# Substitutions in a minibinder against a Comamonas DUF3168 protein

The target was a DUF3168 domain-containing protein from Comamonas.

Target sequence: MEAILESTLKAICSRTFVTVAPSGTQTPFVVWQQTGGRDVSSWDNLPTKRHARVQISVWASTAMQAANIRAQIESTLRPQRSILCRPSAAHHMTYEPDTKLHGVQQVWEIWS

Starting binder sequence: SREEVERLDRLAEASIEALRAARTPRERRRASDGFMRAAERLVDVLLGDPEGEARFDELWAEQFRVASQ

Co-folded model of the target and the binder:
Amino acid sequence: MEAILESTLKAICSRTFVTVAPSGTQTPFVVWQQTGGRDVSSWDNLPTKRHARVQISVWASTAMQAANIRAQIESTLRPQRSILCRPSAAHHMTYEPDTKLHGVQQVWEIWS
Amino acid sequence: SREEVERLDRLAEASIEALRAARTPRERRRASDGFMRAAERLVDVLLGDPEGEARFDELWAEQFRVASQ
Repeated sequence: MEAILESTLKAICSRTFVTVAPSGTQTPFVVWQQTGGRDVSSWDNLPTKRHARVQISVWASTAMQAANIRAQIESTLRPQRSILCRPSAAHHMTYEPDTKLHGVQQVWEIWS
Repeated sequence: SREEVERLDRLAEASIEALRAARTPRERRRASDGFMRAAERLVDVLLGDPEGEARFDELWAEQFRVASQ
């Protein structure tokens, strides 16, 4: 799941990071972080499915740029066949005044 | 629809004006929240329309210019 998600996001935005972006990263960039989920394994030690809740954050120099990248992410994740991806909630827009970064964040449910 | 876009645009502008007029932190937060609710709906309906995208970025920039005062 993690490798497929990361490669998918990097194809849309090459500056894709897990958990935190380096200080001074140029926009646009994407950060993703698992916020929940569990390995749904049989007790006989053969994993049969995996579920993750993942927050995906797009940071950009304009709000519309961030929104466009989020829309591309959605259009790419929803039809994935190797992992099932669905938004957990509507996206949320934000602004970080100290860095002047415009953010669009959305939580996804992912099964693999 | 055009009517929904116009309504959301008016709400966004009214929220910016409420932010300009705000005198307390509660009033500022309420105005900013109103703007964000309108903006989050506007962005989805304006995506893909160059004139709409430019208008959105204008509203967005004005909101945070006023917020920084």

All structures and effects described here were computed, not measured experimentally.

## 1. E40D + D57G

E40D + D57G, within the binding region, had a neutral influence on predicted binding. In the binder's second helix, Glu40 had hydrogen-bonded to the target's His92 and Met93 backbone. In a shifted pose, the shorter Asp40 formed a salt bridge with target Arg70 but lay near the like-charged Glu74. In the third helix, Gly57 lost the hydrogen bond from Asp57 to the target's Met64 backbone. Gains and losses may have cancelled, and the starting design remained the parent.

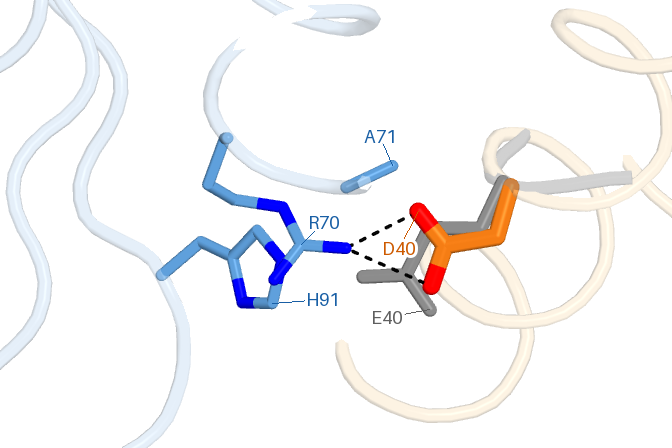
E40D near target Arg70, Ala71 and His91, with the old binder laid onto the new pose (old side chain gray, new one orange, target residues blue). Throughout, dashed lines are the polar contacts of just the one model drawn; only those that persist from model to model count as bonds in the text.

## 2. E40I + D57E

The next mutant carried E40I + D57E, which was predicted to hurt binding. No reliable pose was obtained, and the parent was kept. Isoleucine could not reproduce the side-chain hydrogen bonding of binder Glu40, whereas Glu57 retained an acid on a longer chain. This mutant alone could not separate their effects.

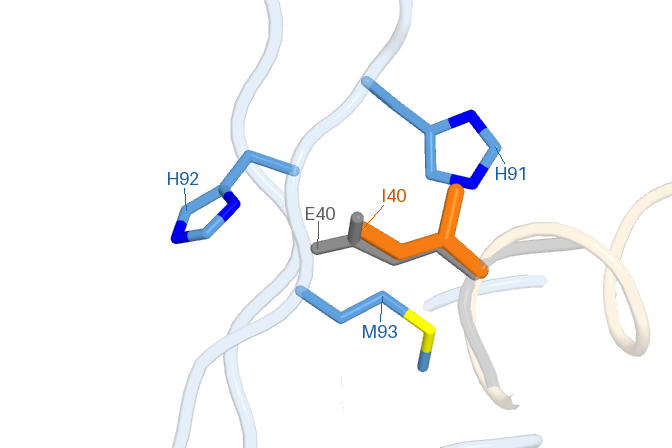
E40I laid onto the parent's pose, with target His91, His92 and Met93.

## 3. M36I + D57V

When M36I + D57V was introduced, the modelled complex was much weaker and had no dependable arrangement. The binder's flexible Met36 had rested against target Met93, and its Asp57 had bonded to the target's backbone. Both replacements were β-branched, a shape less suited to helices, and either could have contributed. Neither was retained.

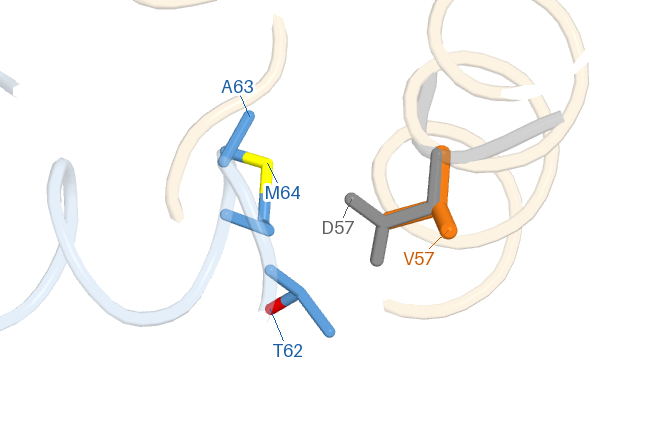
D57V superposed on the parent's pose, beside target Thr62, Ala63 and Met64.

## 4. E53I

E53I, in the binder's third helix, disfavored predicted binding and was discarded. Glu53 had lain against target Met64, but the mutant could not be placed with confidence. Greater hydrophobicity was evidently not enough beside this methionine, and the flexibility or polar tip of glutamate may have mattered.

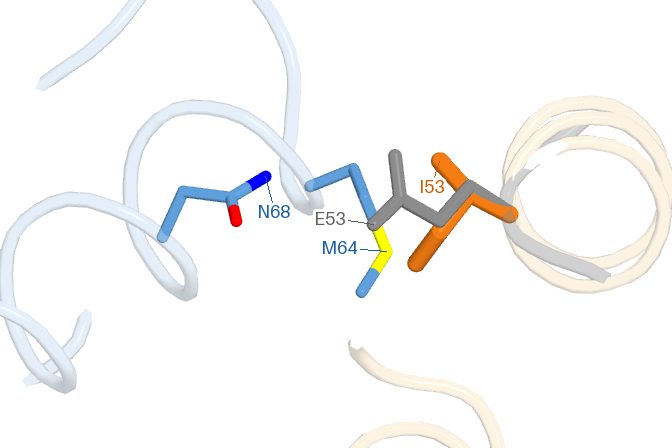
E53I placed in the parent's pose, with target Met64 and Asn68.

## 5. A21R

A21R was tested alone and left predicted binding essentially unchanged. Neither alanine nor arginine at this site in the binder's first helix made lasting contact with the target, so the added charge apparently had no partner there. The parent was kept.

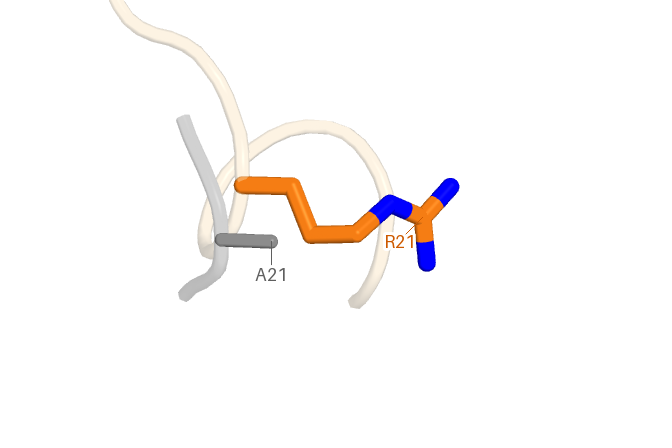
A21R, with no target residue close enough to be drawn.

## 6. D44L + F64E

With D44L + F64E, the computed complex was much weaker, and no credible pose emerged. Binder Asp44 had only grazed target Arg70 and His91, while binder Phe64 had contacted Tyr95 on a target strand. Replacing that ring with a charge plausibly spoiled a nonpolar contact, although Leu44 may also have contributed. The pair was dropped.

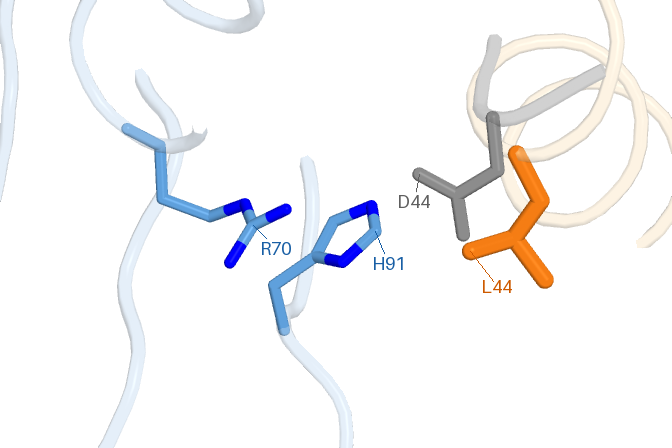
D44L overlaid on the parent's pose, near target Arg70 and His91.

## 7. E40F + F56Y

E40F + F56Y strongly disfavored predicted binding, leaving the pose unresolved and the parent in place. Phenylalanine removed the hydrogen-bonding group of binder Glu40. Tyrosine added a hydroxyl to binder Phe56, which had nestled among the nonpolar Ala63, Met64 and Met93 of the target. Either mismatch could have been responsible.

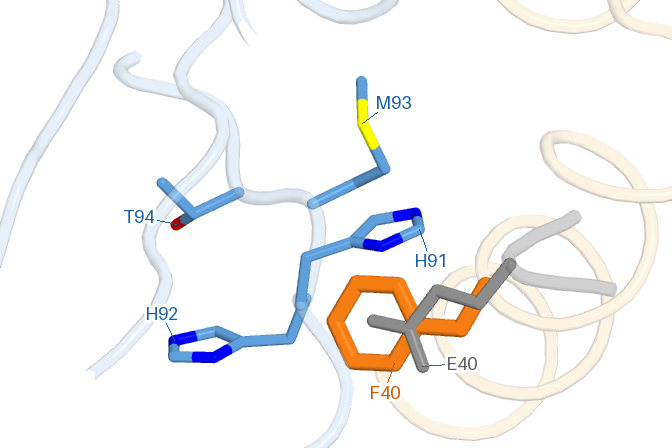
E40F with target His91, His92, Met93 and Thr94.

## 8. E53Y + D57A

The following mutant, E53Y + D57A, was predicted to hurt binding severely and gave no trustworthy pose. Both binder sites had faced target Met64, with Glu53 lying against it and Asp57 bonding to its backbone. Glycine at position 57 had been tolerated in mutant 1, which cast some suspicion on the bulky Tyr53 without isolating it. Neither substitution was kept.

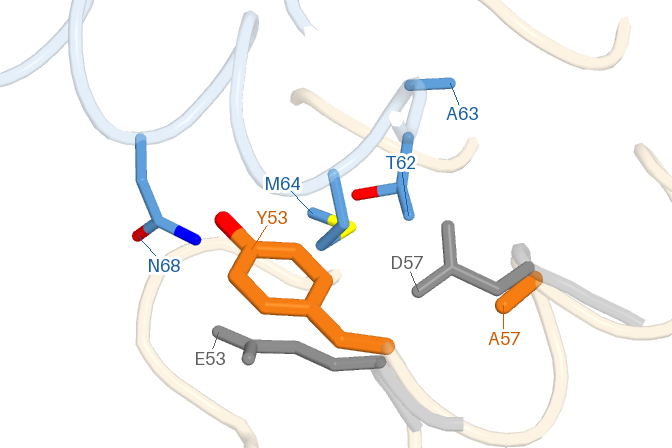
E53Y + D57A laid onto the parent's pose, with target Thr62, Ala63, Met64 and Asn68.

## 9. D44Q + E53L

When D44Q + E53L was introduced, the modelled complex was far weaker, with an uncertain pose. The pair removed binder acids lying near target Arg70 and Met64, respectively. Leucine thus joined isoleucine and tyrosine as a hydrophobic residue at position 53 in a poorer mutant, though Gln44 could have shared the cost. The parent stood.

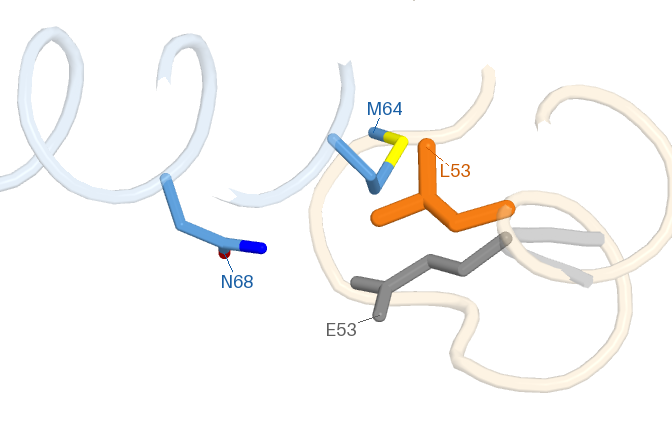
E53L superposed on the parent's pose, beside target Met64 and Asn68.

## 10. A39G

A39G, in the binder's second helix, had a neutral influence on predicted binding and was not adopted. Ala39 had just brushed target Met93, and glycine made no persistent contact. Elsewhere, binder Glu53 gained a hydrogen bond to target Asn68, while binder Trp60 lost touch with target Thr94. The methyl group appeared dispensable.

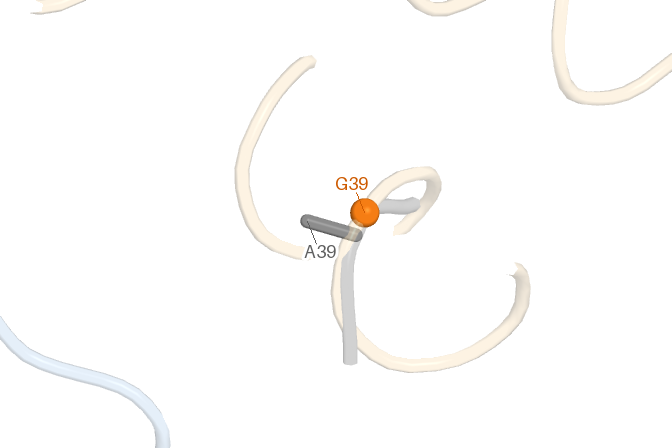
A39G, with no target residue near enough to be shown.

## 11. A39L + F64W

Next came A39L + F64W, which was expected to impair binding greatly. The substitutions enlarged binder side chains next to target Met93 and Tyr95, respectively. Crowding along this target strand was a possible cause, but no reliable pose was available to confirm it. The parent was retained.

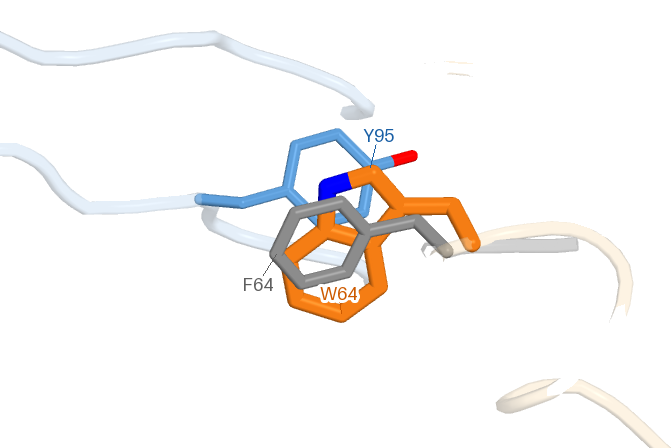
F64W placed in the parent's pose, with target Tyr95.

## 12. E40M + W60L

With E40M + W60L, the computed complex was much weaker and lacked a well-defined pose. Binder Trp60 had spanned target Ala63, Met93 and Thr94 and hydrogen-bonded to His102. Leucine offered neither that broad surface nor a hydrogen-bond donor, and Met40 also gave up the polar contacts of binder Glu40. Both losses may have counted, and the mutant was discarded.

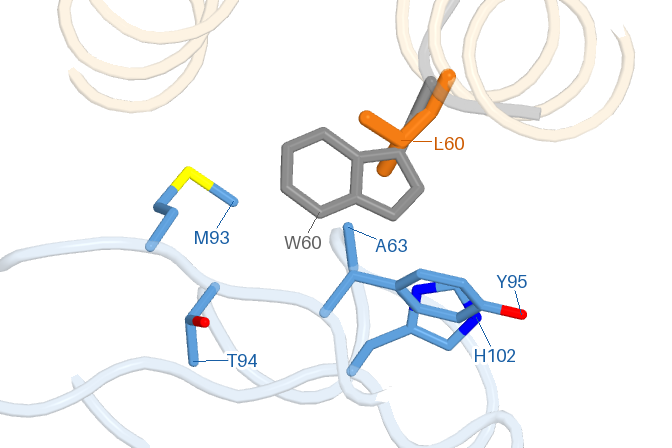
W60L overlaid on the parent's pose, with target Ala63, Met93, Thr94, Tyr95 and His102.

## 13. D57E

D57E, within the binding region, strongly favored predicted binding and became the new parent. Whereas binder Asp57 had bonded only to the backbone of target Met64, Glu57 reached the backbone of both Ala63 and Met64 and also lay against Met64. The extra methylene probably positioned the acid better at the start of this target helix, where free backbone NH groups suit a carboxylate.

The gain came despite a lost hydrogen bond between binder Glu40 and target His92. It also implicated E40I as the harmful substitution in mutant 2.

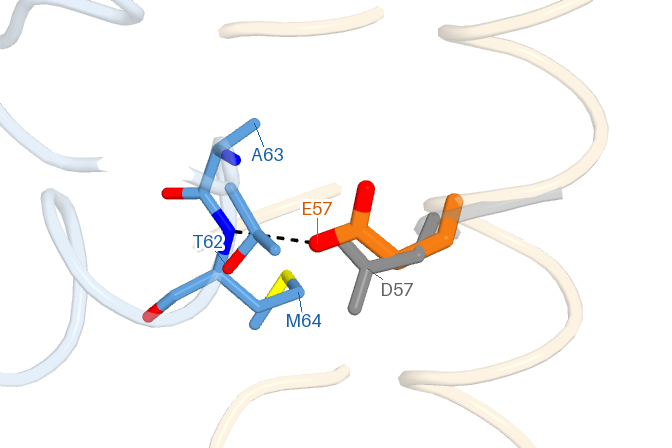
D57E with target Thr62, Ala63 and Met64.

## 14. R29F + A61I

The next mutant combined R29F + A61I and was predicted to help binding. Neither original residue had made stable contact with the target. Binder Phe29 now met Ala90 in a target loop, and binder Ile61 leaned against target Tyr95 and His102. The pose shifted, with binder Glu40 leaving target His92 and Met93 for a salt bridge with Arg70.

Added nonpolar contact at opposite edges of the interface probably explained the gain, although neither substitution was tested alone. Both were carried into the new parent.

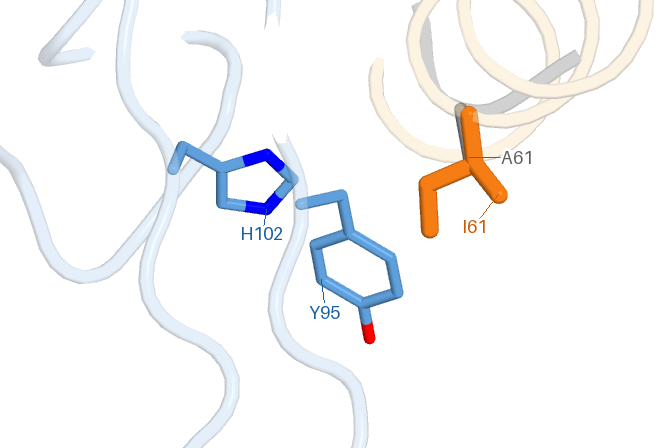
A61I beside target Tyr95 and His102, with the old binder laid onto the new pose.

## 15. Q63I + F64Y

When Q63I + F64Y was introduced, the modelled complex was much weaker. Binder Ile63 contacted target Met93, as Gln63 had. Binder Tyr64 kept the contacts of Phe64 with target Thr94 and Tyr95 but lost Met93, and binder Ile61 lost target His102. Other contacts were gained, so these changes did not readily explain so large a decline. The parent was kept.

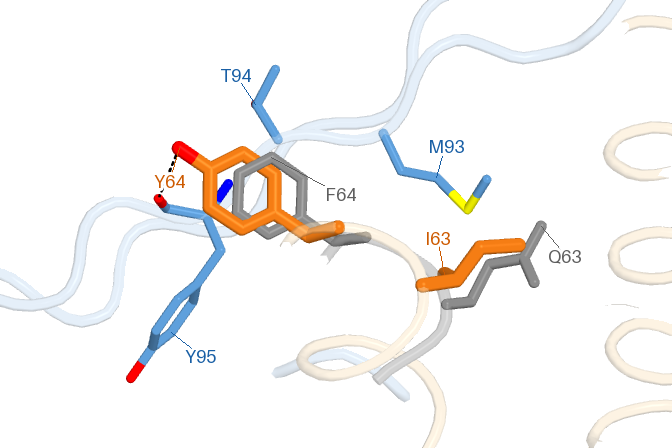
Q63I + F64Y with target Met93, Thr94 and Tyr95.

## 16. P25R + E40T

P25R + E40T, in the binder's second helix, favored predicted binding. Position 25 made no lasting target contact before or after. Binder Glu40 had paired with target Arg70 but sat close to the negatively charged Glu74. The neutral Thr40 hydrogen-bonded to Arg70 without that repulsion, and binder Phe29 gained contact with target Ala89.

Relief of the charge conflict was a plausible explanation, though an indirect effect of replacing the proline could not be excluded. This mutant became the parent.

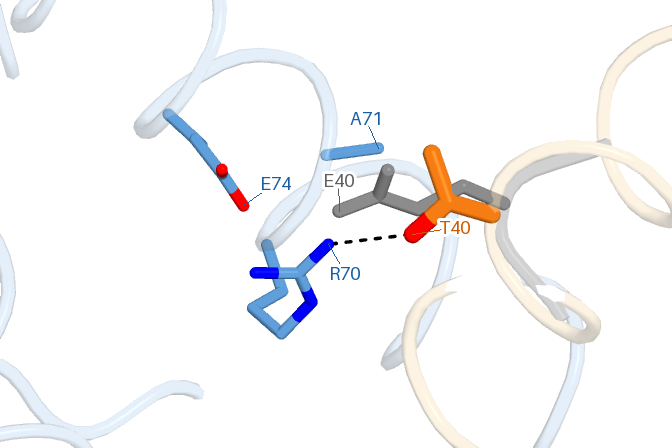
E40T with target Arg70, Ala71 and Glu74.

## 17. L47R + E57D

L47R + E57D was examined next and was predicted to hurt binding severely, with no convincing pose. Leu47, in a binder loop, had covered target Met64, and arginine brought a charge to that nonpolar contact. Binder Glu57 had been bonding to the target's Ala63 backbone and His102, and shortening it reversed the favorable substitution of mutant 13. Both may have contributed, and neither was kept.

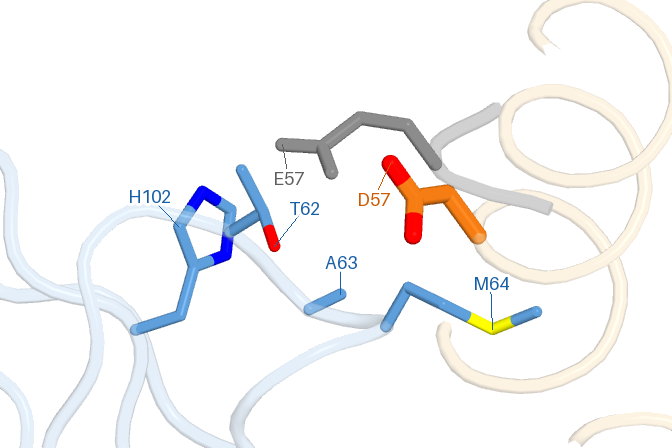
E57D with target Thr62, Ala63, Met64 and His102.

## 18. L11E + F64V

With L11E + F64V, the computed complex was about as tight as before, and the parent was retained. Position 11, in the binder's first helix, had no consistent target contact in either form. Binder Val64 touched target Met93, Thr94 and Tyr95, just as Phe64 had, suggesting that a smaller nonpolar side chain could serve without an aromatic ring.

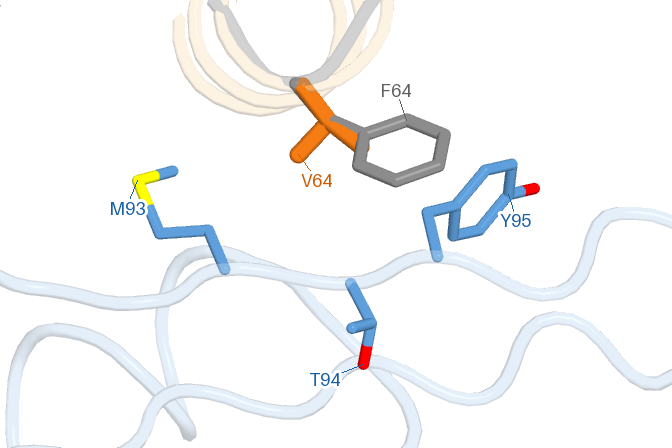
F64V with target Met93, Thr94 and Tyr95.

## Final design and requirements of the target

The best design was mutant 16, which carried P25R + R29F + E40T + D57E + A61I. Its predicted binding was far better than that of the starting design, and its interface was modelled with confidence.

Final binder sequence: SREEVERLDRLAEASIEALRAARTRRERFRASDGFMRAATRLVDVLLGDPEGEARFEELWIEQFRVASQ

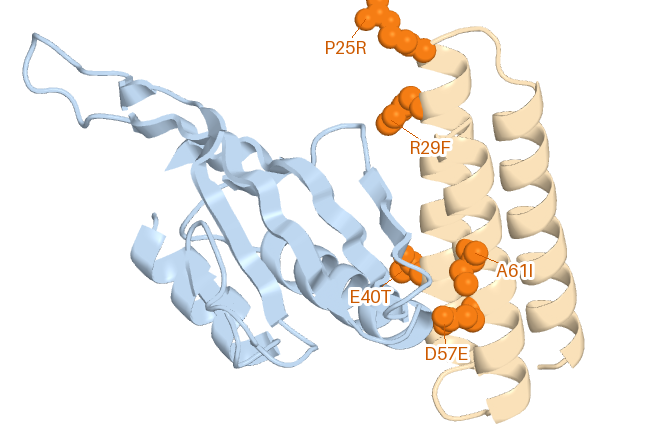
The whole final complex, with the target pale blue, the binder pale orange and side chains that differ from the start as orange spheres.

The predictions favored a largely nonpolar binder face. Binder Val43, Leu47 and Phe56 surrounded target Met64, while Trp60 bridged the target's helix and strands through Ala63, Ala67, Met93, His102 and Val104. Binder Met36 lay against target Arg70 and His91. Phe29 and Ile61, favored as a pair, extended this face to the target's Ala89–Ala90 loop and to Tyr95 and His102. Binder position 64 accepted phenylalanine or valine, whereas glutamate, tryptophan and tyrosine appeared only in much poorer double mutants.

Among polar residues, the clearest predicted preference was for glutamate at binder position 57, long enough to reach the target's Ala63 backbone and His102. Position 40 appeared to suit a hydrogen-bonding partner for target Arg70, preferably uncharged given the nearby Glu74.

The predictions argued against hydrophobic replacements for binder residues 40 and 53 and against shortening Glu57. Less certainly, because the substitutions came in pairs, they also disfavored shrinking Trp60 or placing a charge at position 47.